Researcher: The target is a protein kinase domain-containing protein from Sordariomycetes: MNFVRNRTSIPVPQVYNAYTDDTTGHVRIVMEFIEGRNLDRAWETYTDSEKQSVVSQLRKYMDELRQITGSYIGSVDGSWCNDHYFDNERGGYGPFASEEEFNEGIVRALRKSKPYDWVEYYCDIFKEVMVDHKIVMTHNDMDPRNIIVQGSKVVALLDWELSGYFPEYWEYCKAMRRPDWESAWVKERALEKIVKPYRKEMSVIWNTTEIIW

The starting design is a 70-residue minibinder: GKLFLIIEFPLEEFRTSEILEVNFKIVDEDNLNEADYPTHTFYVDLSDVDPNATDEELAHKFHPEAVDSL

Computed backbone of the complex, before any changes:
């Protein structure tokens, strides 16, 4: 993911080559090796000071992403959203020219999934809540399993496959969609120290997963 | 020298399996002969992976430290 590596101080490992070998049928990937351990396993071993250090580093990185604004919702190259939430049969893949178009995509998905009158009330709430947000660069999979540390130093942030331009609440809401509720990471509210919480928007987004899926 | 991560897995198994066996080597830039390095194996639960992801998009997903079972 060269775009983020070139515009931020976020440690994104370089991928040198990735291809499918026609002779073997194997996918082959050559990338930078980052020594360390995932934050998911490291978090519970940390002192409070080490946790604060990691949170501070990650918050800085997320603040850097939020400074990269966009004029559309979709992938960095202007193509559609790489997210399972966007289904061709329901709401379309984007790109969406605005937050309003993004909202209409979600509304279409809601209506197709459950075409009931009460869903129309929900769509009205959704459109009233999801307004006036900036469109910003978003990792879209902020999970401690995607973060590599050495001691309390963040040395890599992985798994940019779903990244792109999204409304500013999306980073928080996607990370809170299906967290491991039993983990110390969630119980200690680590994400809310790293990414600005959008709890109003989250409460609305949680209901979309009950309706669409 | 600088260390490389070389990851390899069968594409057909990636598309059809719930659990993927992934092989990797850690190779020094000063000795690019892959035969000189051991192959390591780990397993990936594919329920969390986008089946339409490109090879480059998968690279960061399959970094060994991103998987609990190393």
């Amino acid at each position: 993911m060269n775009f983020v590596r070139n515009r931020t101080s976020i440690p994104v490992p370089q991928v040198y080559n990735a291809y499918t070998d026609d002779t073997t049928g194997h996918v082959r990937i050559v990338m930078e090796f980052i020594e360390g351990r995932n934050l998911d396993r490291a978090w519970e071993t940390y002192t409070d000071s080490e946790k604060q250090s990691v949170v501070s580093q990650l918050r800085k990185y997320m603040d850097e992403l939020r400074q990269i604004t966009g004029s559309y919702i979709g992938s960095v190259d202007g193509s559609w959203c790489n997210d399972h939430y966007f289904d061709n049969e329901r709401g379309g893949y984007g790109p969406f020219a605005s937050e309003e178009e993004f909202n209409e995509g979600i509304v279409r998905a809601l209506r197709k999934s459950k075409p009931y009158d009460w869903v129309e009330y929900y769509c009205d709430i959704f459109k009233e809540v999801m307004v006036d947000h900036k469109i910003v660069m978003t990792h879209n999979d902020m999970d401690p399993r995607n973060i590599i540390v050495q001691g309390s130093k963040v040395v890599a942030l992985l798994d940019w496959e779903l990244s792109g331009y999204f409304p500013e609440y999306w980073e928080y809401c996607k990370a809170m969609r299906r967290p491991d509720w039993e983990s110390a990471w969630v119980k200690e509210r680590a994400l809310e120290k790293i990414v600005k919480p959008y709890r109003k928007e989250m409460s609305v987004i949680w209901n979309t997963t009950e309706i669409i899926w | 020298g600088k260390l490389f991560l070389i990851i390899e897995f069968p594409l057909e198994e990636f598309r059809t399996s719930e659990i993927l066996e992934v092989n990797f080597k850690i190779v020094d830039e000063d000795n690019l002969n892959e035969a000189d390095y051991p192959t390591h194996t780990f397993y990936v639960d594919l329920s969390d992976v986008d089946p339409n992801a490109t090879d480059e998009e998968l690279a960061h997903k399959f970094h060994p430290e991103a998987v609990d079972s190393l």

Where does it sit?

Modeller: Its first strand pairs with the target's backbone from Gly25 to Phe33. Its second helix lies across target residues including Pro13, Val15, Ile29, Met31, Ile148 and Leu158. All structures and binding effects here are model predictions, so experiments might show something different.

Researcher: Is binding preserved, improved or reduced following Asp50Ser?

Modeller: Preserved, in the prediction. This loop residue trades resting against the target's His84 for a backbone hydrogen bond to it and contact with Asn82. The exchange seems even, and we keep the starting design as the working design.

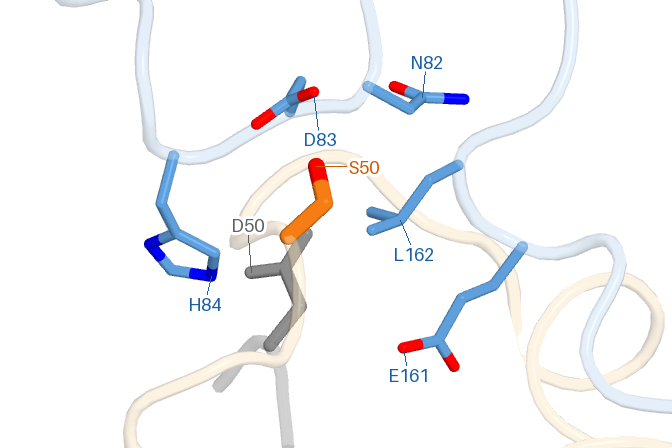
Asp50Ser near target Asn82 and His84, with the old side chain gray, the new one orange and target residues blue. Each close-up shows one of several predicted models, with close polar atoms joined by dashes; the text counts only contacts that most of the models share.

Researcher: How does Leu11Glu stack up against the working design?

Modeller: Roughly level, as modelled, so it isn't adopted. In the first helix, glutamate loses leucine's contact with target Thr20 but still touches Val27 and keeps the backbone bond to Gly25. That bond needs no particular side chain, which may explain the tolerance.

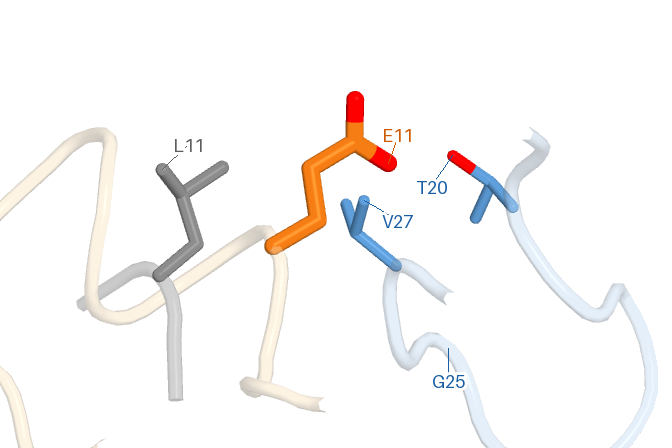
Leu11Glu beside target Thr20, Gly25 and Val27.

Researcher: I only have budget for improvements. Does Ile6Asp/Glu34Gln qualify?

Modeller: It doesn't; predicted binding falls sharply. Strand position 6 gives up hydrophobic contact with target Val30 for a salt bridge to Arg28, while loop position 34 loses its own bridge to that arginine. The binder's backbone bond to target Gly25 also goes. Aspartate suits strands poorly and may weaken the pairing, but either substitution could be responsible.

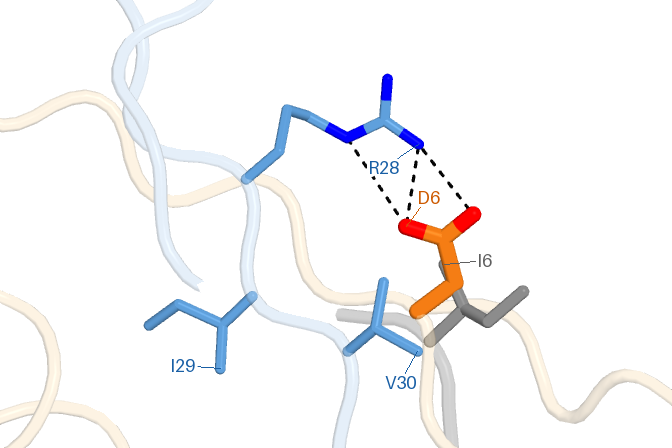
Ile6Asp with target Arg28, Ile29 and Val30.

Researcher: True or false: Leu5Tyr/Glu57Asp would boost affinity.

Modeller: False; predicted affinity stays level. Tyrosine keeps leucine's strand pairing and its contacts with target Met31 and Phe33. In the second helix, the shorter aspartate loses the hydrogen bond to target Asn82 and only grazes Glu161. Neither is kept.

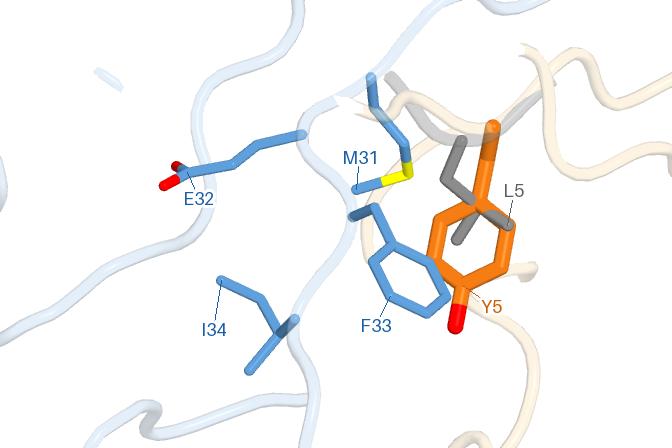
Leu5Tyr beside target Met31 and Phe33.

Researcher: Say what Val49Ile does to the interaction.

Modeller: Nothing notable; the modelled interaction holds. Either loop side chain only brushes the target's His84, so an extra methyl group probably has little to grip. Valine stays.

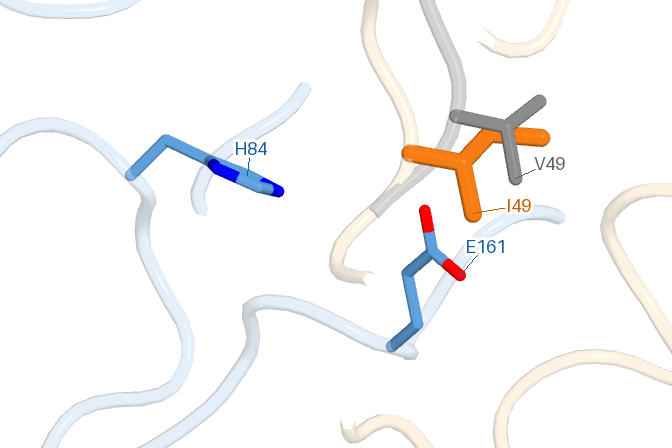
Val49Ile near target His84 and Glu161.

Researcher: Rate Leu3Ile as a modification.

Modeller: Most likely neutral, by prediction. Both hydrophobic isomers lie against target Phe33 and pair with its backbone, so this step leaves the working design unchanged.

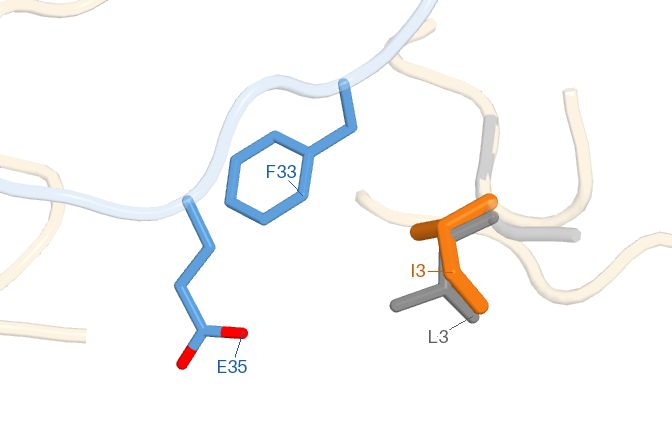
Leu3Ile beside target Phe33 and Glu35.

Researcher: Does Ala59Gly preserve, improve or reduce binding?

Modeller: It improves predicted binding, and this becomes the working design. Alanine in the second helix sits against target Val15 and Ile29, whereas glycine only skims Ile29 and Met31. Elsewhere, binder Glu8 gains contact with target Arg28, and binder Glu57 with target Met1, though some other contacts go. Glycine usually costs helix stability, so I infer that removing the methyl lets the helix settle better against the target.

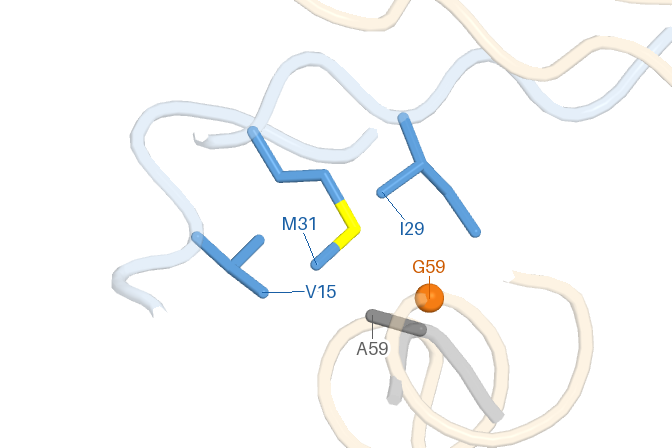
Ala59Gly facing target Val15, Ile29 and Met31.

Researcher: How does Glu56Gln compare with the new working design?

Modeller: About level in the prediction. This helix position keeps contact with target Val15 and loses Met1. Its charge appears to matter little, and glutamate stays.

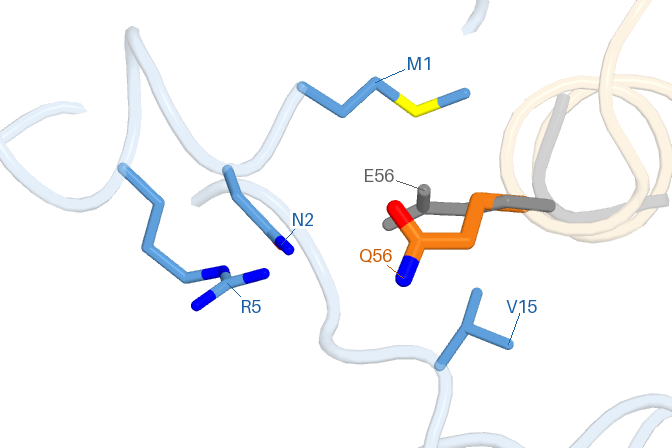
Glu56Gln near target Met1 and Val15.

Researcher: Would Phe4Met/Glu57Arg earn a place in my improvements-only budget?

Modeller: No; computed binding is flat. Methionine in the strand touches target Tyr16 as phenylalanine does. Arginine loses target Met1 but hydrogen bonds to the backbone of Glu161. A positive charge beside that acid looks attractive, yet the pair brings no net gain and is dropped.

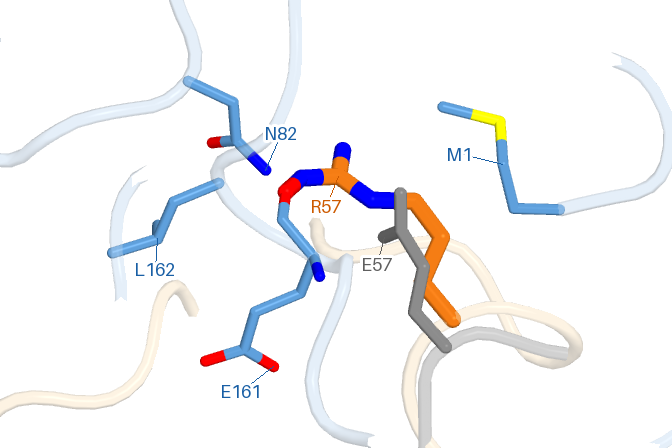
Glu57Arg near target Met1, Asn82 and Glu161.

Researcher: True or false: Leu5Trp/Glu65Pro would raise affinity.

Modeller: False; predicted affinity goes down. Tryptophan retains leucine's contacts with target Met31 and Phe33. Proline loses glutamate's contact with target Ile148, and nearby binder His63 lets go of target Phe33 and its hydrogen bond to Ile34. Proline may distort the second helix, or tryptophan may crowd it; this step cannot separate them.

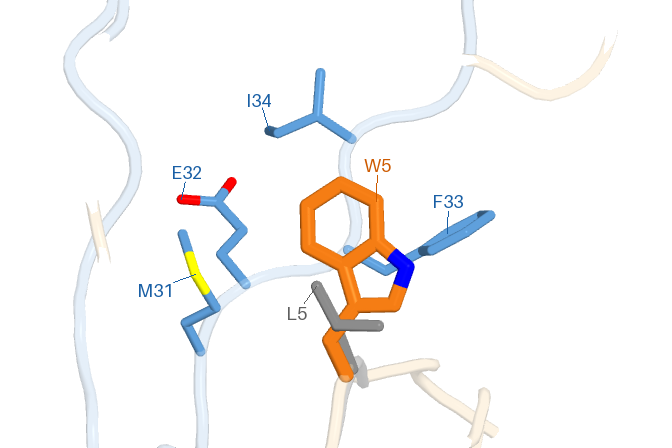
Leu5Trp with target Met31, Phe33 and Ile34.

Researcher: What does Lys2Tyr/Glu65Leu do to the interaction?

Modeller: Little; it is predicted to hold, and neither is adopted. Tyrosine in the opening loop keeps the hydrogen bond to target Tyr16 and also leans on it. Leucine keeps target Ile148, adding Gly36 and a backbone bond to Asn38. Binder His63 loses the same contacts as in the previous step, so that loss alone probably doesn't explain the earlier drop.

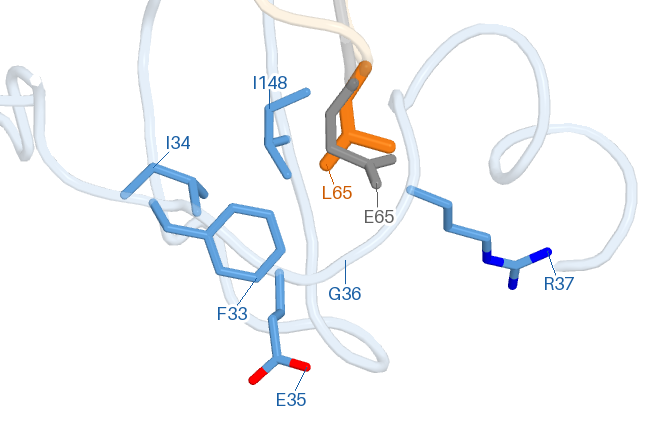
Glu65Leu near target Gly36 and Ile148.

Researcher: How would you rate Leu11Glu/His60Gln?

Modeller: Probably neutral, as computed, so the working design stands. Glu11 retains target Gly25 and Val27. In the second helix, glutamine no longer rests against target Pro13, but it keeps Met1 and preserves histidine's hydrogen bond to the Pro13 backbone. Either polar side chain seems adequate.

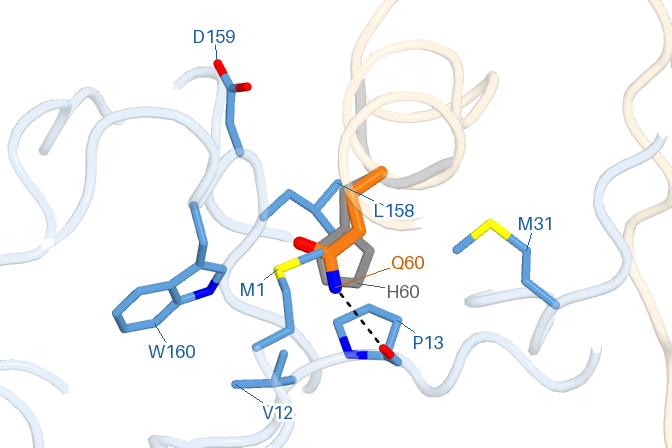
His60Gln near target Met1, Pro13 and Leu158.

Researcher: Is binding preserved, improved or reduced with Leu11Glu/His63Phe?

Modeller: Improved, in the prediction, and both enter the working design. Glu11 again keeps leucine's contacts. At helix position 63, phenylalanine gives up histidine's contact and hydrogen bond with target Ile34, keeps Met31, Phe33 and Leu158, and adds Pro13 and Ile148. A nonpolar ring suits that hydrophobic pocket. Leu11Glu alone is level on the starting design, which points to Phe63, though that substitution never appears by itself.

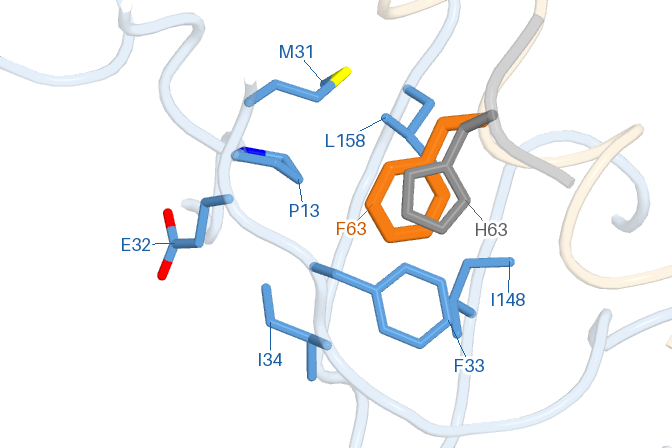
His63Phe among target Pro13, Met31, Phe33, Ile148 and Leu158.

Researcher: How does Gly59Thr stack up against that design?

Modeller: Far behind it, as modelled. Threonine reaches target Val15 and Ile29, which glycine hardly engages, but binder Ile7 loses target Ile29, binder Glu56 loses Val15, and binder Pro10 loses His26. The branched side chain seems to wedge into a tight space, displacing other contacts. Glycine stays.

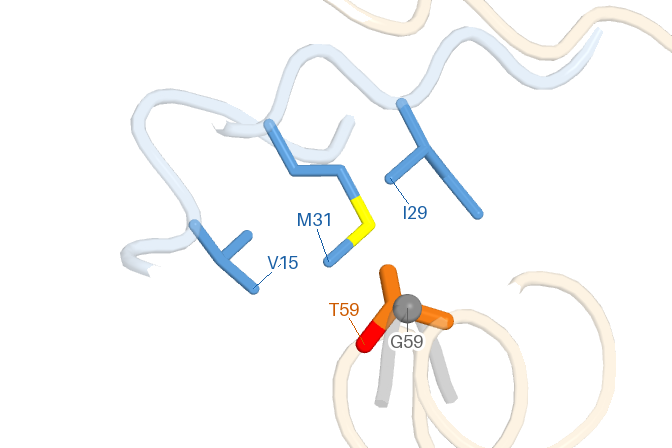
Gly59Thr facing target Val15, Ile29 and Met31.

Researcher: On the same budget, does Leu3Tyr/Gly59Lys qualify?

Modeller: It doesn't; predicted binding drops steeply, and the binder shifts position. Tyrosine keeps the pairing and contact with target Phe33 but loses Glu35. Lysine finds no lasting partner, and the losses seen with threonine recur. A long, charged side chain plausibly cannot fit at 59, although tyrosine may contribute.

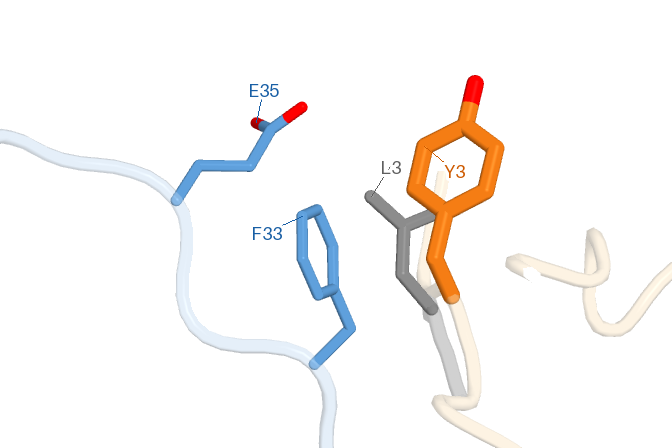
Leu3Tyr beside target Phe33 and Glu35.

Researcher: Which design comes out best overall?

Modeller: The one carrying Leu11Glu/Ala59Gly/His63Phe, with a confidently modelled interface and far better predicted binding than the start: GKLFLIIEFPEEEFRTSEILEVNFKIVDEDNLNEADYPTHTFYVDLSDVDPNATDEELGHKFFPEAVDSL

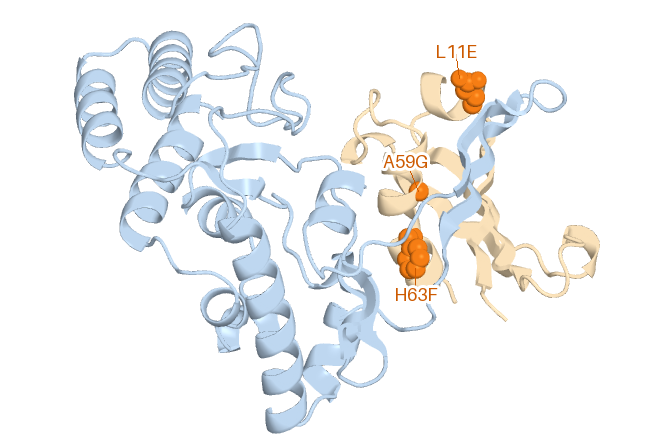
The final complex, with the target pale blue, the binder pale orange and side chains that differ from the start as orange spheres.

Researcher: So what does this target want from a binder?

Modeller: The predictions favor a paired strand beside a close-fitting helix. Binder positions 3, 5, 7, 9 and 11 make backbone bonds to target Phe33, Met31, Ile29, Val27 and Gly25. The strand's side chains there are hydrophobic, while position 11 accepts glutamate. In the helix, the favored choices are glycine at 59, a hydrogen bond donor at 60 for the target's Pro13 backbone, and phenylalanine at 63 for the hydrophobic pocket. Around these, binder Glu34 forms a salt bridge with target Arg28, Lys61 with target Asp159 and Glu161, and Asp68 with target Arg41.

The substitutions at binder positions 49, 50, 56 and 57 offer little. Above all, the predictions argue against bulk at 59. They also disfavor Ile6Asp with Glu34Gln, and Leu5Trp with Glu65Pro, although the blame within each pair remains open.